# A Helical Minibinder Against a Fish Interleukin

Target sequence: MFTTNLILGSLLLLVHCRSAVSRKVDCTERCCLFVENVPGKLKNLRVLFQDIKGYYEDNDDLESVLLDDGVFQNFKSRYGCHAVNDVLRFYRDTVLPAAMNDTLKNEQFKLSIDSIGQTFKTLMRDILACRNYFSCVEPFDIKNIVKSYNGMESKGMFKAMGELDVLFNYIEEYLASKRRRH

Starting binder: SEEADDALTRYYRDEAIAELRAVLAADGDGSDGGRAKKRRKVKKLLRMIKFKSDVLDERARERAARQ

In silico complex, binder last:
Amino acid sequence: MFTTNLILGSLLLLVHCRSAVSRKVDCTERCCLFVENVPGKLKNLRVLFQDIKGYYEDNDDLESVLLDDGVFQNFKSRYGCHAVNDVLRFYRDTVLPAAMNDTLKNEQFKLSIDSIGQTFKTLMRDILACRNYFSCVEPFDIKNIVKSYNGMESKGMFKAMGELDVLFNYIEEYLASKRRRH
Amino acid sequence: SEEADDALTRYYRDEAIAELRAVLAADGDGSDGGRAKKRRKVKKLLRMIKFKSDVLDERARERAARQ
Repeated sequence: MFTTNLILGSLLLLVHCRSAVSRKVDCTERCCLFVENVPGKLKNLRVLFQDIKGYYEDNDDLESVLLDDGVFQNFKSRYGCHAVNDVLRFYRDTVLPAAMNDTLKNEQFKLSIDSIGQTFKTLMRDILACRNYFSCVEPFDIKNIVKSYNGMESKGMFKAMGELDVLFNYIEEYLASKRRRH
Repeated sequence: SEEADDALTRYYRDEAIAELRAVLAADGDGSDGGRAKKRRKVKKLLRMIKFKSDVLDERARERAARQ
């Protein structure tokens, strides 16, 4: 049961953060356009995630966190867009395929997971193509995330899928911070 | 009015965090599967609110630094 203060606090944080991210910029350059279009892509990803969220969160019984604050600090570091891309690649190559191979036969889930994967491919391509815009210079190694995921064995897939909304929030703030600094 | 909006957001942020912490303290480490699931959902919500709160605070610092 959630109180009025919790609901208002959550809504005000969402509105306040979104209004600063959502300012319009008139641009025609590819990387500027990419950054301007990211809020729409994330909105679509959140809609797709809502279709599957309950299943993965309800089946995640682990107390540990996969995408912790350290992951976001790597996004903010000089690893920057390489860290974002490596996490997206981990999801595309390991987590999303494992979710597709899950024994549940739900065609709507498969369509949503496939659509998330296609969007991740597009994000990865654009982030890499715009690496000079993001000023990311150091390669990134996601060994800690992969090690944590593998240590969770079969439960890792549910944890990682259930944390997709965390990933979207991290990517959103990373890209919004780059908009503010340009 | 940005200062007024920031103050209102900080007020409800602090209240929301306090309420979530109180829920976690009252529930303890229940052995019941339903209570454990509820506790995990509350912990995730607290983590998400704390992240958004940190974003708010960072943006406020950036605005102050530009003055």

The target was an interleukin family protein, or possibly one domain of it, from the fish group Clupeocephala. In the starting model, the first helix of the 67-residue binder lay along the target's N-terminal segment. The second carried basic residues toward an acidic stretch from target E57 to E63, then crossed the target helix bearing D165, N169 and E173. Every structure and effect on binding described here is a prediction model's estimate, and none was measured.

## The central helix and the acidic loop

Step 1 was M48L+F51M. Binder M48 had rested against target D165 and V166, and binder F51 among target F72, N169, Y170 and E173. Predicted affinity fell steeply. Both replacements kept the same neighbours, although binder R59 lost its salt bridge to target E173 and binder L56 left target H16. A flexible methionine may fill an aromatic site less well than a ring, or branched leucine may fit poorly at 48.

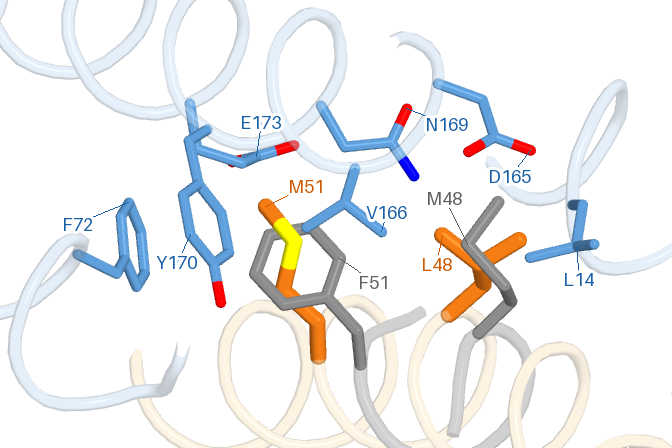
F51M and M48L near target F72, D165, V166 and Y170, with old side chains in gray, new ones in orange and target residues in blue. Here and below, any dashes link polar atoms that lie close in one sampled model; the text follows the consensus of the predictions, so the two can differ.

In step 2, E19N+R40I, the binder gave up a glutamate hydrogen-bonded to target T3 and an arginine that bonded to the target's D60 backbone and paired with E63. The swaps were predicted to be tolerated, with no real gain. In a shifted pose, N19 had no stable partner and I40 lay against target D61, L62 and E63. Binder K37 found the backbone of target D58, perhaps compensating.

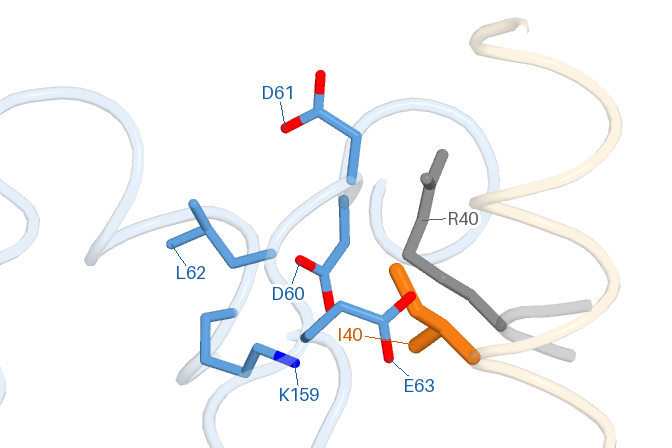
R40I beside target D60, D61, L62 and E63.

Step 3, K37R+R40Q, replaced the same arginine along with a lysine that only grazed target D58. Predicted affinity held level. The pose moved, Q40 settled on target D61 through E63, and R37 hydrogen-bonded to the target's D58 backbone. The new arginine may have taken over some of the old one's hold on the loop.

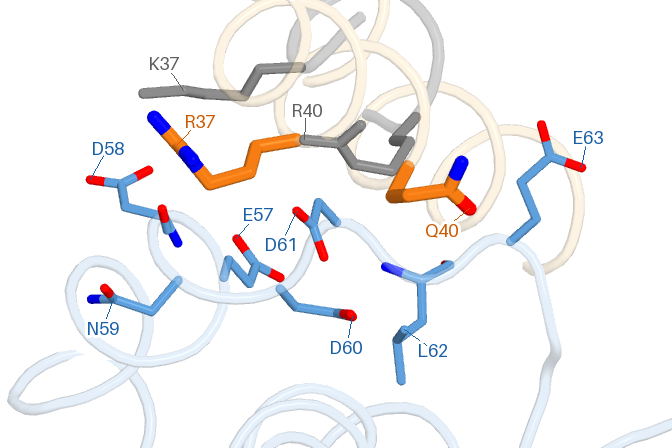
R40Q and K37R along target residues E57 to E63.

F51W+E62S, step 4, enlarged the binder's ring beside target F72 and Y170 and removed its salt bridge to target R180. The design matched the running best in silico. Despite a change of pose, W51 kept the phenylalanine's neighbours, while S62 had none. The site apparently had room for a larger aromatic group.

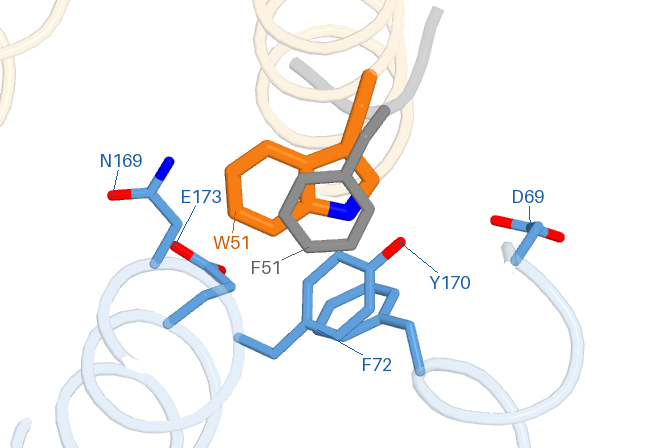
F51W among target F72, N169, Y170 and E173.

## The edges of the interface

Step 5 combined E19Q+R59P. Binder E19 had bonded to target T3, and binder R59 had paired with target E173 while lying close to the like-charged R180. The combination was predicted to be damaging. Neither new residue held a contact, and the binder shifted, losing several hydrophobic contacts with the target's N-terminal segment. Proline lacks a backbone amide hydrogen and may have disturbed the second helix.

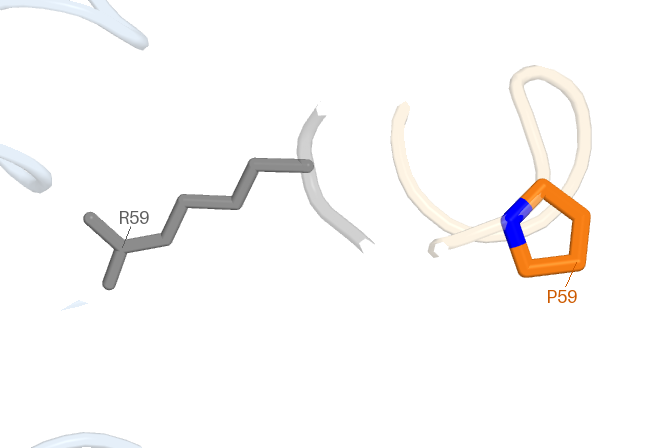
R59P, with the old binder overlaid on the new pose and no target residue near enough to be drawn.

Step 6, E15D+E19I, altered two binder glutamates that met target N5 and T3, respectively. Predicted affinity was essentially unchanged. Both positions lost their partners as the pose shifted, suggesting that these N-terminal contacts contributed little.

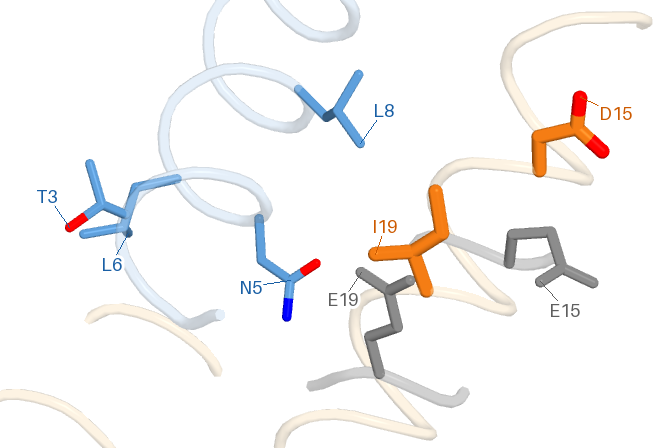
E19I and E15D near target T3, N5, L6 and L8.

In step 7, D6Y+R59N, the binder exchanged an aspartate with no regular partner and the arginine paired with target E173. This was predicted to be neutral. Y6 stayed out of contact, and N59 hydrogen-bonded to target R180. The salt bridge thus seemed replaceable, which pointed to proline itself as a likelier problem in step 5.

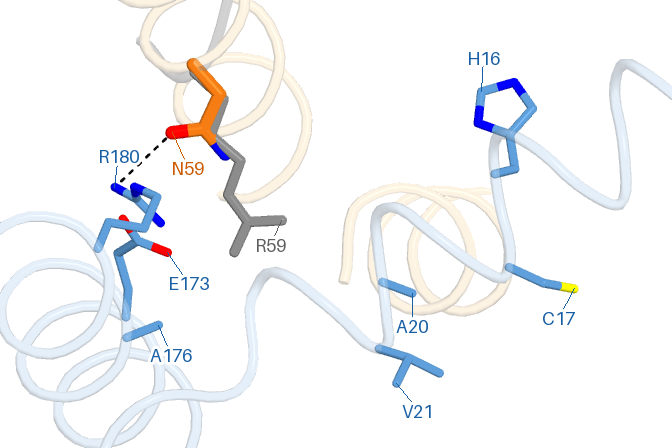
R59N near target E173, A176 and R180.

T9V+R40Y followed in step 8. Binder T9 had touched target L13, and R40 had held the acidic loop. The variant underperformed the running best in silico. V9 met target L14, while Y40 lay against target E57 and D60, hydrogen-bonding to the latter. Isoleucine and glutamine had both stayed beside target D61 and E63, so leaving that spot may have mattered, though T9V could also have been responsible.

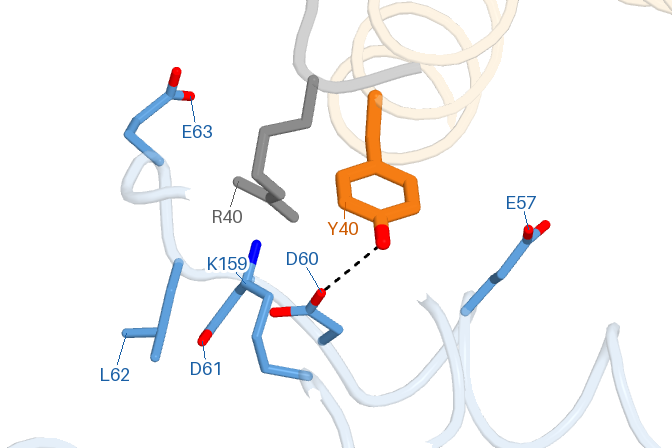
R40Y among target E57, D60, D61 and E63.

Step 9 introduced L8K+K37H, where the binder's leucine had no lasting contact and its lysine brushed target D58. Predicted affinity stayed about where it was. K8 only skimmed target L12, and H37 rested on target D58. Binder E58 and E62 gained salt bridges to target R181, with no evident benefit.

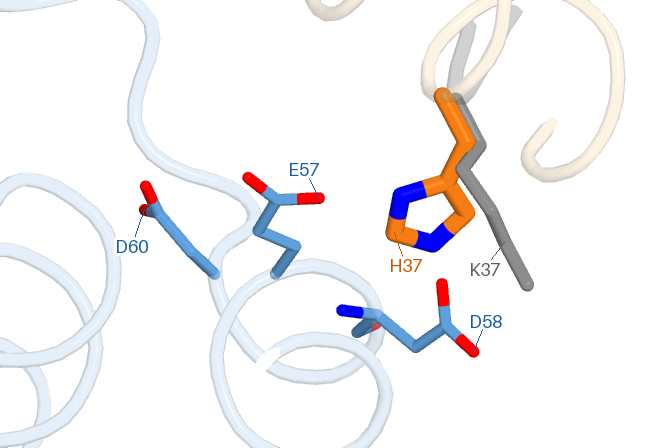
K37H near target E57, D58 and D60.

Step 10, L45K+I49T, made two hydrophobic binder positions polar, of which only I49 had touched the target, at L13. The pair was predicted to be tolerated without improving on the running best. Neither new residue engaged the target, but in the shifted pose binder R47 hydrogen-bonded to target Y170. The L13 contact appeared dispensable.

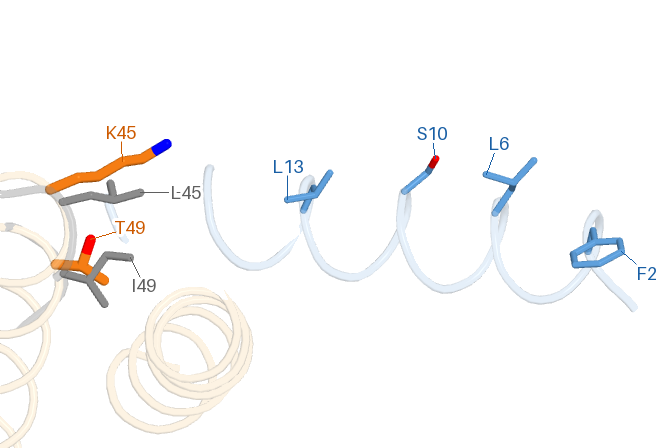
I49T and L45K near target F2, L6, S10 and L13.

## The basic tail and the acidic patch

Y11E+E62K made up step 11. Binder Y11 had no steady partner, and binder E62 formed a salt bridge with target R180. Predicted affinity rose sharply, and this design became the running best, carrying both swaps forward. Neither new side chain made a stable contact. Instead the binder repositioned: its D5 paired with target R179, and its Y12 met target R46 and E172. The altered charges may have favored this placement indirectly, but the contacts did not reveal which swap mattered.

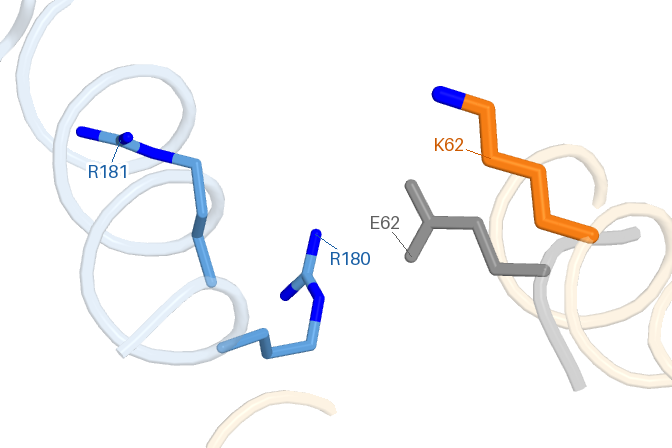
E62K near target R180 and R181.

Step 12 applied Y12D+K44P to that design. Binder Y12 lay against target R46 and E172, while binder K44 bridged target E57 and D165 and bonded to the G162 backbone. The swaps were predicted to be severely damaging. D12 sat near the like-charged target E172, and P44 hardly reached target E57. Repulsion, lost salt bridges and a proline within a helix could all have contributed.

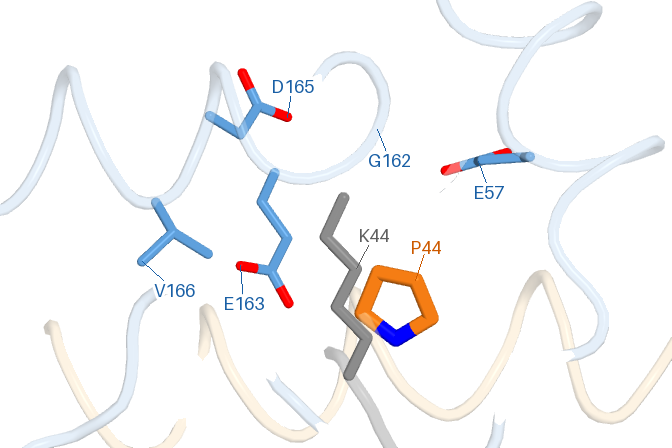
K44P near target E57, G162 and D165.

In step 13, K37D+K44W, the binder lost both the lysine resting on target D58 and the one bridging target E57 and D165. Predicted affinity dropped far below that of the running best. D37 faced target D58 with the same charge, and W44 leaned on target D165 and V166 without restoring the salt bridges. Binder R40 also lost its pairing with target E63. This acidic surface probably needed a positive partner, although neither swap was tested alone.

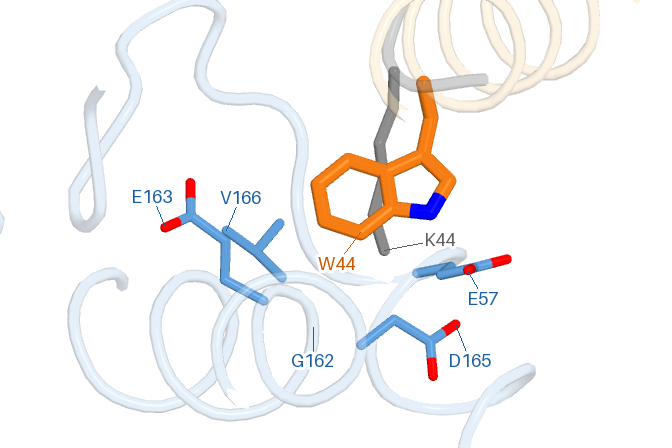
W44 from the K44W swap among target E57, G162, D165 and V166.

## The surface around R46 and N169

Step 14 was Y12L+L46R, changing the binder tyrosine beside target R46 and E172 and a binder leucine outside the interface. The variant performed on a par with the running best in silico. L12 still touched target R46, and the binder's new arginine found no partner. An aromatic ring therefore seemed unnecessary at 12.

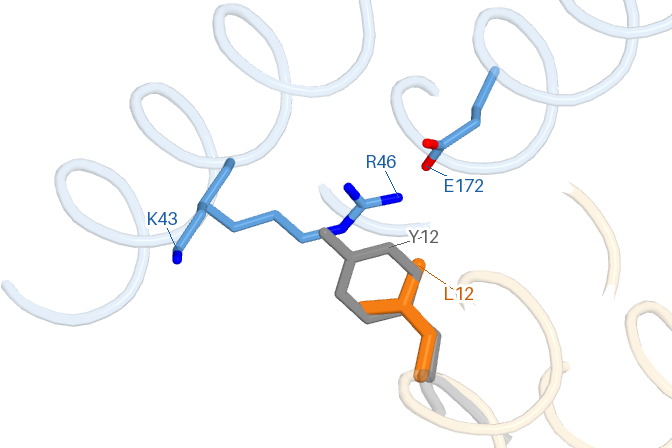
Y12L near target K43, R46 and E172.

M48D+K52F came in step 15. Binder M48 covered target D165 and V166. Binder K52 touched target N169 and paired with E172, but sat close to the positive R46. Predicted affinity fell heavily. D48 put a negative charge beside target D165, and F52 contacted target L14, C17, R18 and N169 in a shifted pose that lost the binder's D5 and Y12 contacts gained in step 11. Repulsion at 48 was a plausible cause.

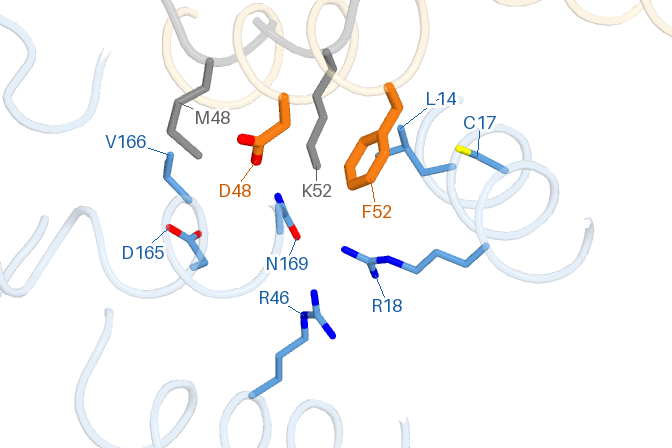
K52F and M48D near target L14, C17, R18, D165 and N169.

Step 16, E2Y+D5E, changed the start of the first helix, where binder E2 touched target R180 and binder D5 paired with target R179 and R180. The design underperformed badly in silico. Y2 bonded to the target's V35 backbone and lay against P39, A176 and R179, while E5 ended up near the like-charged target E173. The pose moved and binder Y12 lost its partners. Either the bulky ring or the longer acid may have displaced the helix.

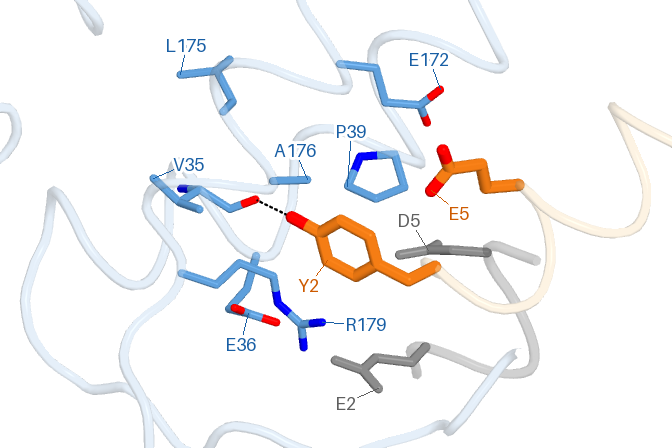
E2Y and D5E near target V35, P39, A176 and R179, with the old binder overlaid on the new pose.

Step 17 paired K37L+K52F, replacing the binder lysine against target D58 and the one among target R46, N169 and E172. The combination was predicted to be advantageous, and it became the running best. L37 kept the D58 contact and F52 the N169 contact, though binder Y12 lost touch with target E172. Removing a positive charge beside target R46 may have outweighed the lost salt bridge, but K37L could share the credit. The result also suggested that M48D had driven the loss in step 15.

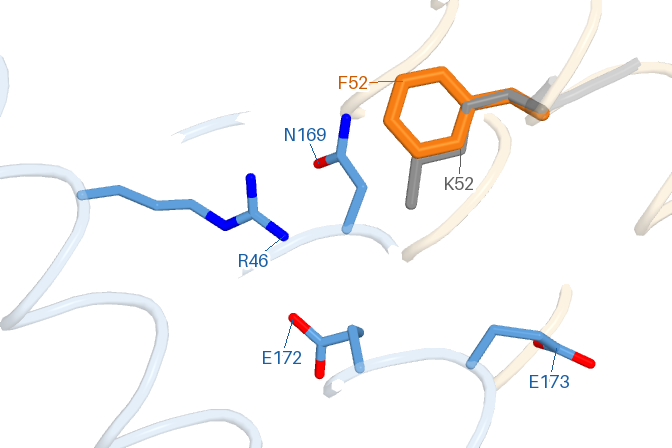
K52F near target R46, N169, E172 and E173.

## The interface as a whole

The best design overall carried Y11E+K37L+F52 in place of K52, together with E62K. It far outperformed the starting binder in silico, and its interface was predicted with confidence.

Final binder: SEEADDALTREYRDEAIAELRAVLAADGDGSDGGRALKRRKVKKLLRMIKFFSDVLDERARKRAARQ

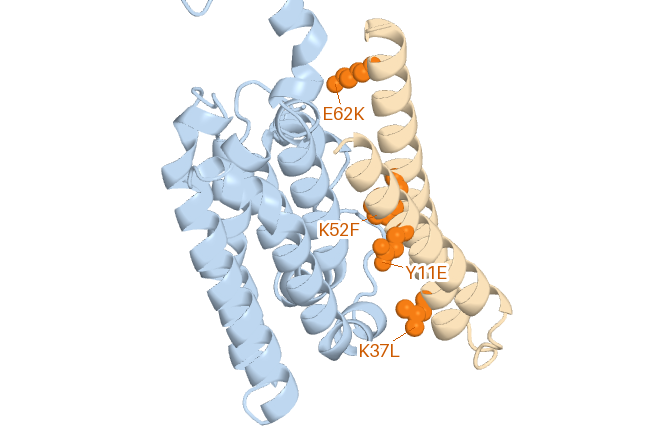
The final complex, with the target in pale blue, the binder in pale orange and the side chains that differ from the start as orange spheres.

The predictions favor a binder that meets the target's acidic surface with positive charge, above all a lysine at 44 between target E57 and D165. Binder R39, R40 and K41 added salt bridges to target E63 and D58, though 40 also accepted isoleucine or glutamine. Beside these, the models favor methionine at 48 over target D165 and an aromatic ring at 51 against target F72 and Y170. The first helix appears best served by aspartate at 5, facing target R179, and tyrosine or leucine at 12, against target R46.

The favored pairs were glutamate at 11 with lysine at 62, neither in steady contact, and leucine at 37 with phenylalanine at 52. Contacts with the target's N-terminal segment seem expendable. The predictions argue against prolines in the second helix, added bulk at 2 and 5 together, and acidic residues at 12, 37 or 48, where they face the target's own carboxylates. Because every swap was made alongside another, these preferences for single positions remain inferences.